Side-chain requirements for a minibinder against a Thermoactinomyces DUF669 protein

The starting design is a helical minibinder of 67 residues, modelled against a DUF669 domain-containing protein from Thermoactinomyces. All structures and outcomes are computed, and none has been measured experimentally.

Target sequence: MGLKEYFAQFDEQFIKAEVTEVKRGPLPDGEYKVQVEAFTMARSRKGNPQLQWELQIIDGEYKGRTINKYNGFDTPEKLGYLKVDLLKAGLKITKLSDLADKMGDMFGKKLLITVKQNGDYRNVYIEKELDESNQVEQTIDFKEDDLPF

Starting design: MTREELEEMIEEVRELVEKEAKKKGLSEKEAYRLFNMLVKNLVYGYDIGDKEFAETVLRGFREKVLQ

Predicted starting complex, target first:
């Protein structure tokens, strides 16, 4: 089978596909609403354990961009940063060993984060979990406080 | 832990993700991402020789799905 015939298998799907655009270029400093797309143990370049957050921006100009955040475990100071990040993300644990059974719970969490570029590095700060009670799942609209005047 | 044990855990994750996707209305893309995330954590446990970590990740997700 030649390459032309191989690509032809996808023609119908390609014709139907919408153009997917993600704004490129440096991500400006500021706050972003994101959703956790992955929360995984990994290894650093030196082979040390680290926790990786994959965060996707869910609204605004940069919707669809992925932001990576990492936590290390190799110093008490780094454990302190991890503890604050988990608390801000709404994960209440008293022992780090309890994190393993909560890895799946992180998927899909909506967070407010701050991005701040520091030279070649992008610092990502977890500000808070976005509260599900702010969702419009309860769609009964009592507008007494909606009057913009 | 053995390769066979890892493969059994991965099969259970597949089943649980299918249940979770149905329950939560996840798209195919979201279900794949969730599956891949959990498998990466199981593989991490396998690679460092920590069966208890892998078992704990699986148990936590199972409890979440089945409650």
């Amino acid at each position: 089978m030649g390459l032309k015939e191989y690509f032809a298998q996808f023609d119908e799907q390609f014709i139907k596909a919408e153009v997917t655009e993600v704004k490129r270029g440096p991500l400006p400093d500021g706050e972003y609403k994101v959703q956790v797309e992955a929360f995984t143990m990994a290894r650093s370049r030196k082979g040390n354990p680290q926790l990786q957050w994959e965060l996707q921006i869910i609204d605004g100009e940069y919707k669809g961009r992925t932001i990576n955040k990492y936590n290390g475990f190799d110093t008490p100071e780094k454990l302190g940063y991890l503890k604050v990040d988990l608390l801000k993300a709404g994960l209440k644990i008293t022992k780090l060993s309890d994190l393993a059974d909560k890895m799946g719970d992180m998927f899909g969490k909506k967070l407010l984060i701050t991005v701040k570029q520091n030279g070649d590095y992008r610092n990502v700060y977890i500000e808070k979990e976005l509260d599900e009670s702010n969702q419009v799942e309860q769609t009964i609209d009592f507008k007494e406080d909606d009057l913009p005047f | 832990m053995t390769r066979e044990e890892l493969e059994e855990m991965i099969e259970e994750v597949r089943e649980l993700v299918e249940k979770e996707a149905k329950k939560k209305g996840l798209s195919e893309k979201e279900a794949y991402r969730l599956f891949n995330m959990l498998v990466k954590n199981l593989v991490y446990g396998y690679d460092i020789g920590d069966k208890e970590f892998a078992e704990t990740v699986l148990r936590g997700f199972r409890e979440k799905v089945l409650q």

Binder helix 2 lies along the target strand running from Glu37 to Ala42. Its Arg33 pairs with target Glu37 and, with Leu34, rests on target Phe107. Binder Met37 covers target Ala38, Phe39, Thr40 and Phe107, while binder Lys40, Asn41 and Tyr44 meet the strand further along. From helix 3, Phe53, Thr56 and Val57 gather around target Ala100. Each mutant is compared with the template, the best design so far, and mutations always refer to the binder.

1. Lys29→Arg + Ile48→Thr gives a predicted gain and becomes the template. Lys29 has no steady contact, whereas arginine just reaches target Glu37, a complementary charge. Position 48 grazes target Arg43 with either side chain, and binder Val57 picks up target Met103. Neither mutation can be credited separately.

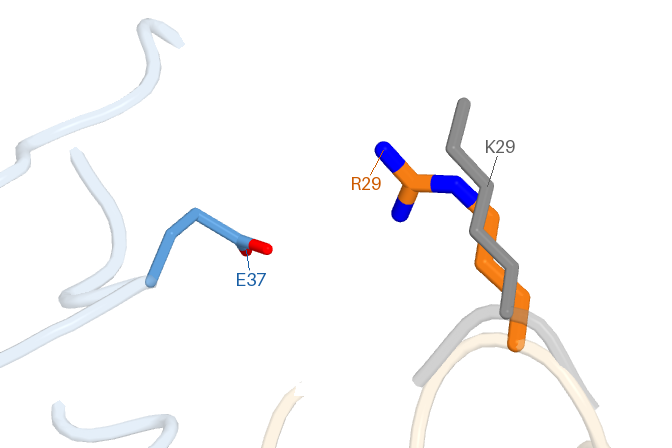
Lys29→Arg beside target Glu37, with the old side chain gray, the new one orange and target residues blue, as in all close-ups. Each close-up shows one of several predicted models, with close polar atoms joined by dashes; the discussion ignores those that don't recur across predictions.

2. Asn41→Gln brings a large predicted loss. The asparagine on helix 2 hydrogen-bonds to the backbone of target Phe39 and Met41 and packs on Thr40, but the mutant cannot be placed with confidence. Glutamine retains the amide, so its extra methylene probably carries that group out of register with the strand.

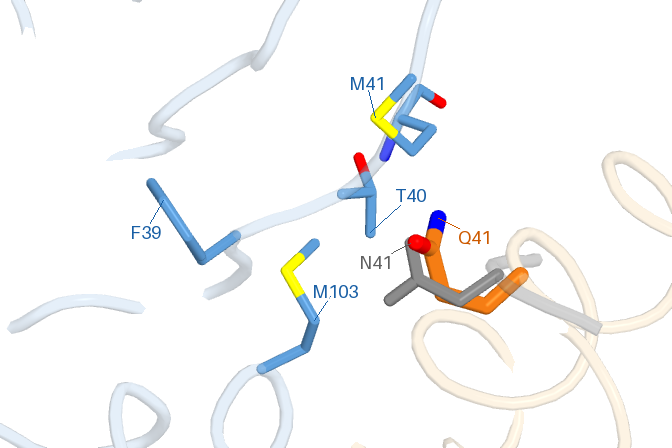
Asn41→Gln with target Phe39, Thr40, Met41 and Met103.

3. With Leu38→Asn + Asn41→Val, the predicted loss is large, and no reliable pose emerges. Leu38 only brushes target Gly104 in the template. Valine cannot make the side-chain hydrogen bonds of Asn41, which may suffice as an explanation, although a polar residue at 38 could contribute.

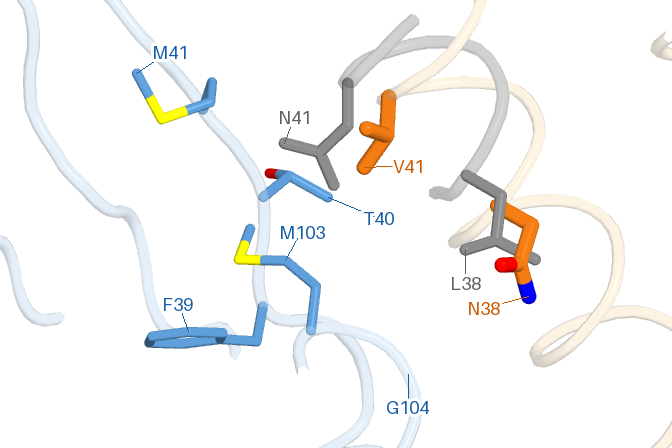
Leu38→Asn + Asn41→Val with target Phe39, Thr40, Met41, Met103 and Gly104.

4. Phe53→Leu produces a large predicted loss. The ring projects from helix 3 onto target Met41 and Ala100, linking the strand and helix of the site, and without it the binder's placement is uncertain. Leucine is also hydrophobic but presumably too small to span both.

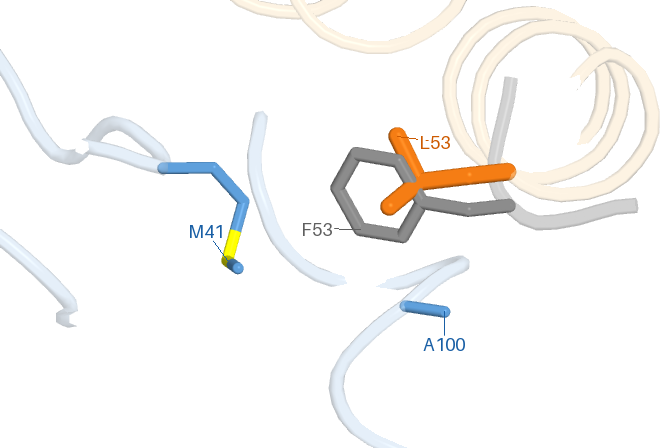
Phe53→Leu with target Met41 and Ala100.

5. Glu7→Leu + Leu26→Tyr leaves the prediction essentially unchanged, and the template stays. Position 7, on helix 1, has no steady target contact in either form. Tyrosine at loop position 26 newly reaches target Phe107, but this added aromatic contact brings the pair no evident benefit.

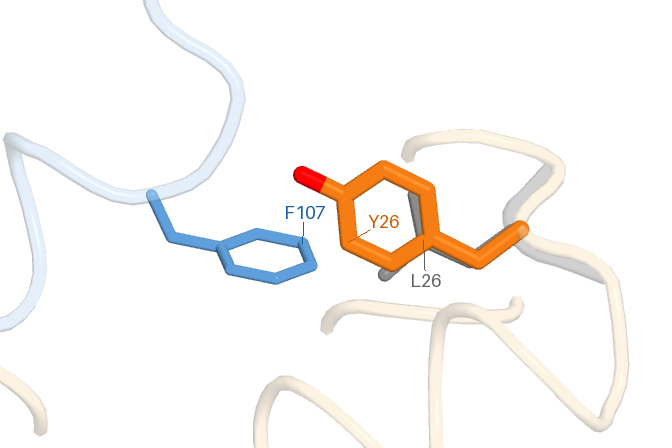
Leu26→Tyr beside target Phe107.

6. For Arg33→Val + Leu34→Met, a large loss is predicted. In the template, Arg33 forms salt bridges with target Glu37 and Glu54, and both residues pack on Phe107. The mutant has no dependable pose. Short, β-branched valine suits helices poorly and may cover Phe107 less well, but its effect cannot be separated from the methionine's.

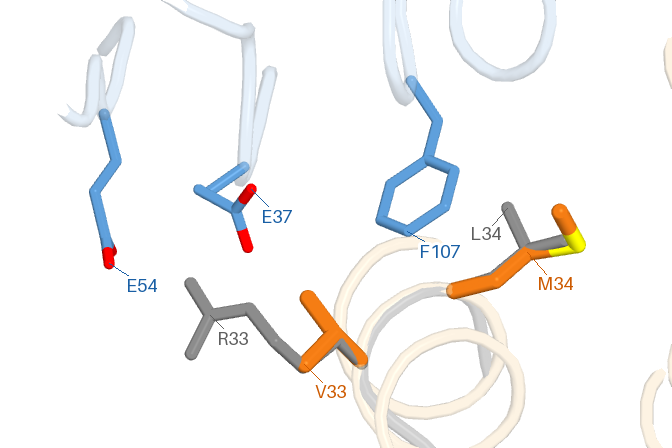
Arg33→Val + Leu34→Met laid onto the template's pose, with target Glu37, Glu54 and Phe107.

7. Lys24→Val + Met37→Val results in a large predicted loss, with the complex no longer confidently modelled. Lys24, on helix 1, makes no lasting target contact, so suspicion falls on position 37. Flexible methionine stretches across target Ala38, Phe39, Thr40 and Phe107, a surface that valine is unlikely to fill.

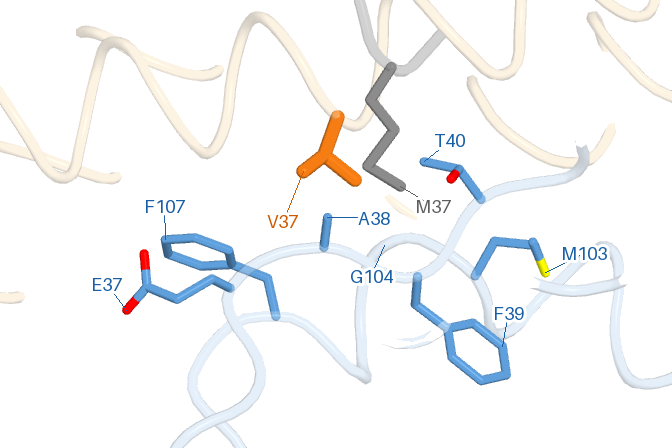
Met37→Val amid target Glu37 to Thr40, Met103, Gly104 and Phe107.

8. Lys24→Arg + Phe53→Leu registers a large predicted loss and yields no trustworthy pose. The conservative exchange at 24 involves no existing target contact. Removing the ring from target Met41 and Ala100 is the likely cause, since Phe53→Leu alone behaves the same way.

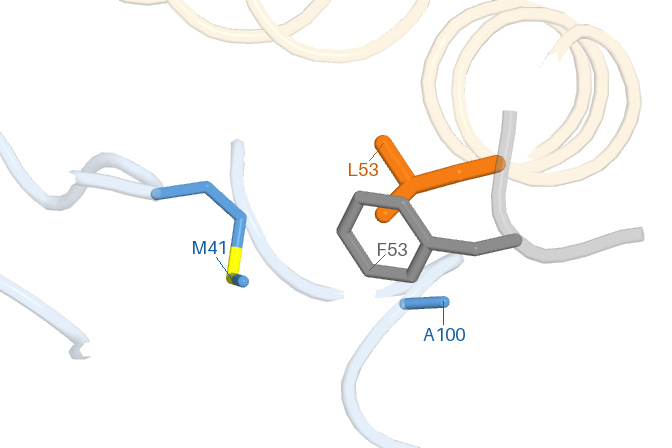
Phe53→Leu shown against target Met41 and Ala100.

9. A large predicted loss follows Thr56→Ile + Gly60→Asn. On helix 3, Thr56 packs on target Ala100 and Asp101, and Gly60 lightly touches Asp101. The mutant's position is unresolved. Both replacements add bulk where the two helices approach closely, so crowding is plausible.

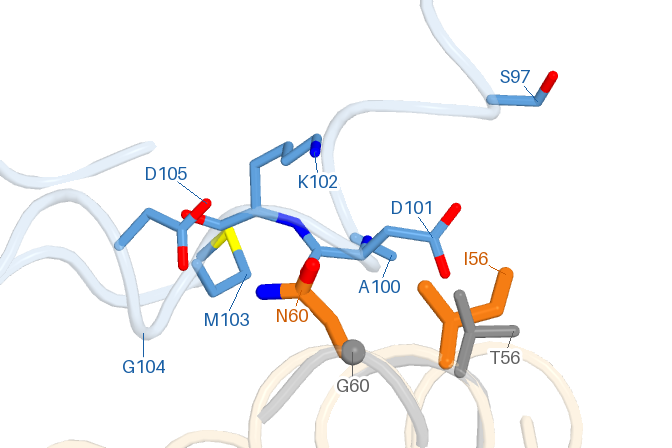
Thr56→Ile + Gly60→Asn laid onto the template's pose, with target Ser97 and Ala100 to Asp105.

10. Tyr44→Phe makes no appreciable predicted difference and is not adopted. Phenylalanine packs on target Met41 and Ala42 just as tyrosine does. The ring appears to do the work here, and the hydroxyl seems dispensable.

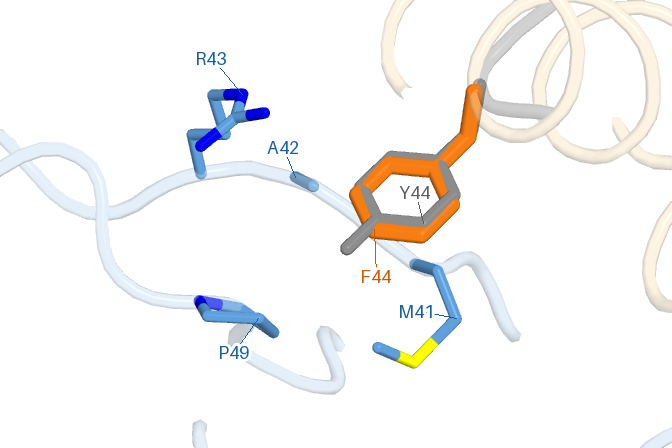
Tyr44→Phe with target Met41, Ala42, Arg43 and Pro49.

11. Glu30→Met + Gly60→Leu incurs a large predicted loss. Marginal contacts become fuller ones, with Met30 on target Phe107 and Leu60 on Asp101, but the binder shifts. Its Arg29 gains a hydrogen bond to target Gln56, and its Lys40 a salt bridge to Glu54. Meanwhile binder Phe53 and Thr56 leave Ala100, and Thr56 also leaves Asp101. Leucine may be wedging helix 3 away, at a cost the new contacts do not repay.

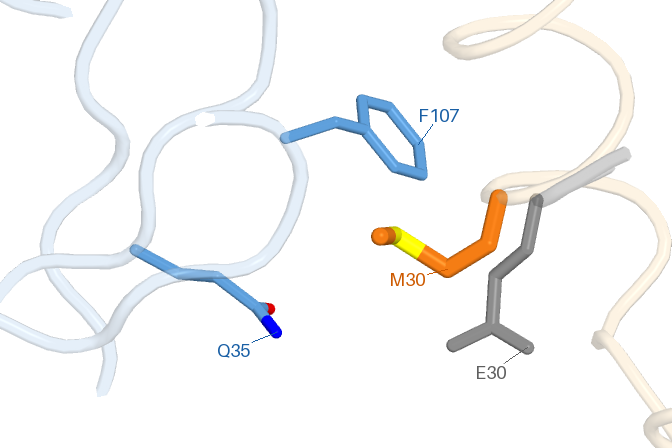
Glu30→Met with target Gln35 and Phe107.

12. The pair Asn41→Tyr + Thr56→Ile shows a large predicted loss, and its docking is uncertain. Tyrosine puts a bulky ring in place of the amide bonded to the target strand, while isoleucine enlarges the side chain facing target Ala100 and Asp101. Either could be responsible.

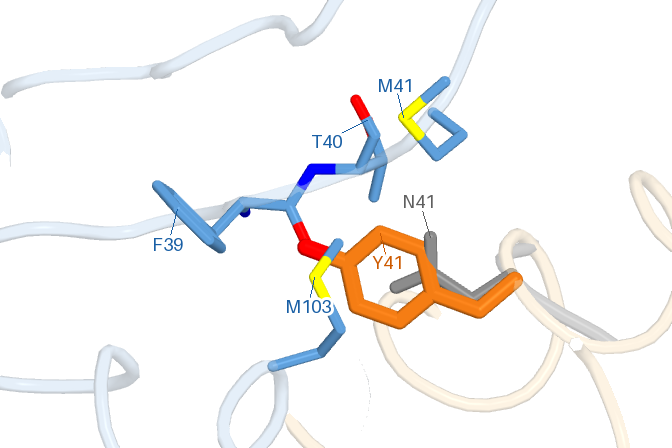
Asn41→Tyr laid onto the template's pose, with target Phe39, Thr40, Met41 and Met103.

13. Tyr44→Ala + Arg59→Glu leads to a large predicted loss. Alanine keeps target Met41 but loses Ala42, and glutamate forfeits the salt bridge from helix 3 to target Asp101, which it would tend to repel. The pose moves, parting binder Arg33 from target Glu54 and binder Val57 from Ala100. Binder Lys64 trades packing on target Asp105 for a salt bridge. Lost ring and reversed charge may both matter.

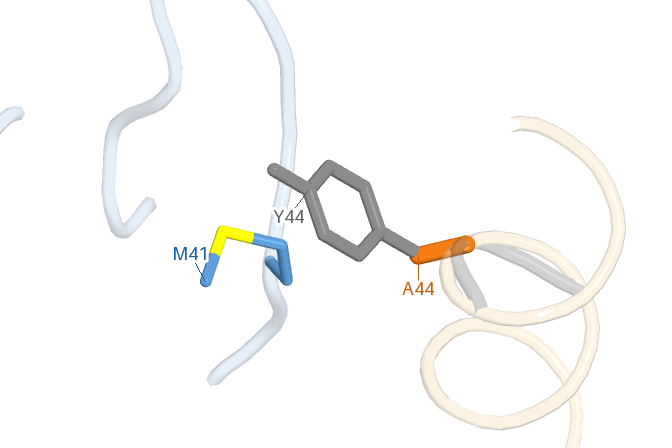
Tyr44→Ala with target Met41, the old binder laid onto the new pose.

14. Lys24→Met + Arg29→Lys is neutral in the prediction, so the template is retained. Position 24 still has no steady contact. Lys29 packs on target Leu147, where arginine grazed Glu37, and the shifted pose drops the salt bridge between binder Arg33 and target Glu54. Neither Arg29 nor that bridge appears essential.

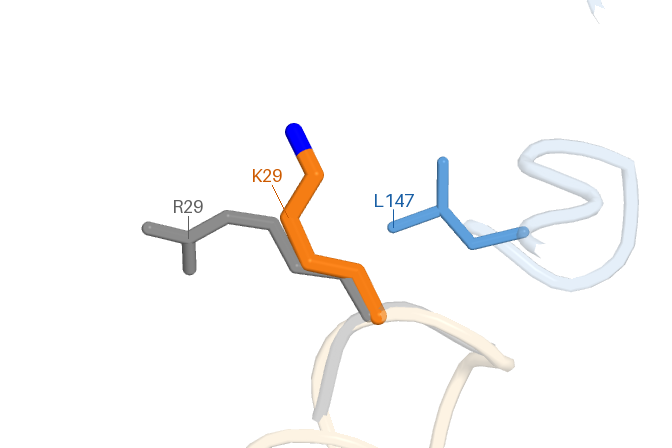
Arg29→Lys with target Leu147, the old binder laid onto the new pose.

15. Lys64→Leu yields a predicted gain and is carried forward. Both residues pack on target Asp105 from late in helix 3, so this site evidently needs no positive charge. Target Met103 now meets binder Met37 instead of Val57, and binder Lys40 forms a salt bridge with target Glu54. Leucine may seat the helices better, though its own contact does not explain the gain.

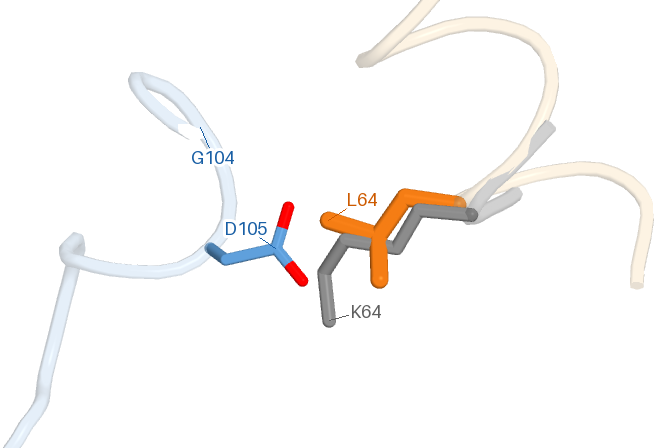
Lys64→Leu with target Gly104 and Asp105.

16. From Arg33→Leu + Thr56→Ser comes a predicted gain, and this mutant becomes the template. Leucine gives up the salt bridge to target Glu37 but still packs on Glu37 and Phe107. Packing may therefore matter more than charge at 33, with leucine offering more reach than the valine of mutant 6. The smaller serine keeps target Ala100 and releases Asp101. Each mutation's share is unknown.

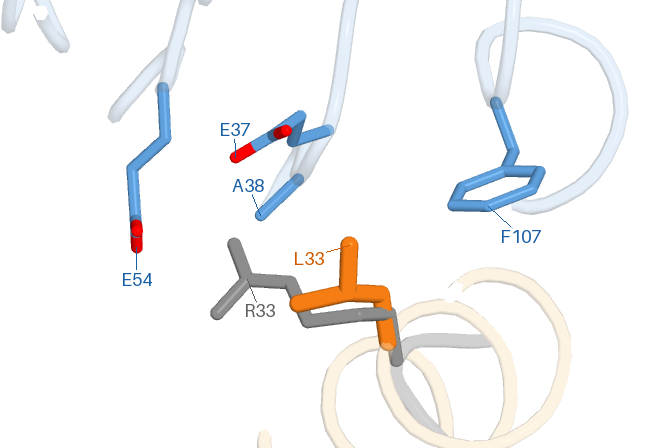
Arg33→Leu with target Glu37, Ala38, Glu54 and Phe107.

17. Arg59→Lys has little predicted effect and is not kept. Lysine preserves the charge but makes no steady contact, so the salt bridge to target Asp101 disappears. That bridge seems to contribute little, suggesting that the loss in mutant 13 owes more to the missing ring or the reversed charge.

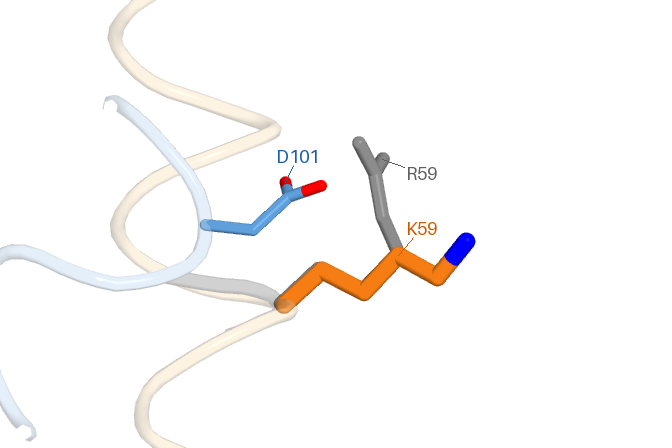
Arg59→Lys beside target Asp101.

18. Phe53→Leu on the current template causes a large predicted loss. Leucine only skims target Met41 and misses Ala100, and binder Val57 loses Ala100 too. This supports the inference that the ring both fills the space and steadies neighbouring packing.

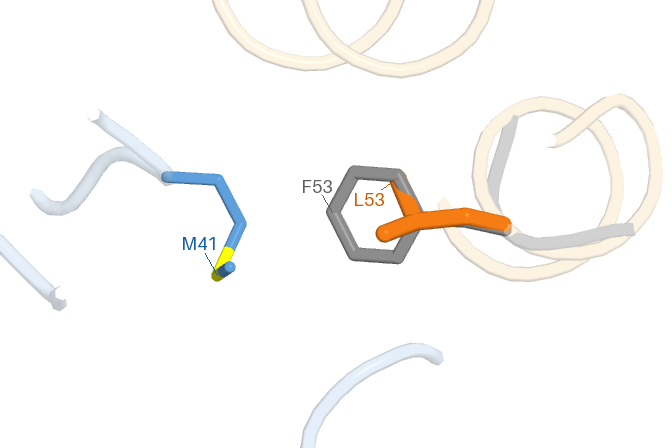
Phe53→Leu with target Met41, the old binder laid onto the new pose.

The best design overall is mutant 16, carrying Lys29→Arg + Arg33→Leu + Ile48→Thr + Thr56→Ser + Lys64→Leu. It shows a large predicted gain over the start and has a confidently modelled interface, in which binder Arg29 forms a salt bridge with target Glu37.

Final design: MTREELEEMIEEVRELVEKEAKKKGLSEREAYLLFNMLVKNLVYGYDTGDKEFAESVLRGFRELVLQ

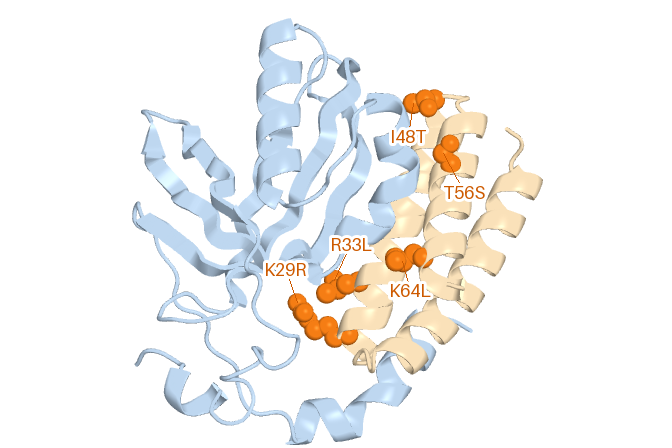
The final complex, with the target pale blue, the binder pale orange and side chains that differ from the start as orange spheres.

Against this target, the predictions favor asparagine at binder position 41, bonded to the backbone of target Phe39 and Met41, and phenylalanine at 53, spanning target Met41 and Ala100. Either tyrosine or phenylalanine serves at 44. With less certainty, because the evidence comes from paired mutations, they favor methionine at 37 and leucines at 33 and 34 around target Phe107, and small residues at 56 and 60 facing target Ala100 and Asp101. Leucine is preferred to lysine at 64, while arginine and lysine both suit 29 and 59.

The predictions argue against lengthening or removing the amide at 41 and against shrinking the ring at 53. They more tentatively disfavor valine at 33 or 37, alanine at 44, glutamate at 59 and added bulk at 56 or 60. Individual salt bridges appear expendable, and new peripheral contacts are not expected to compensate for disturbed packing around target Met41 and Ala100.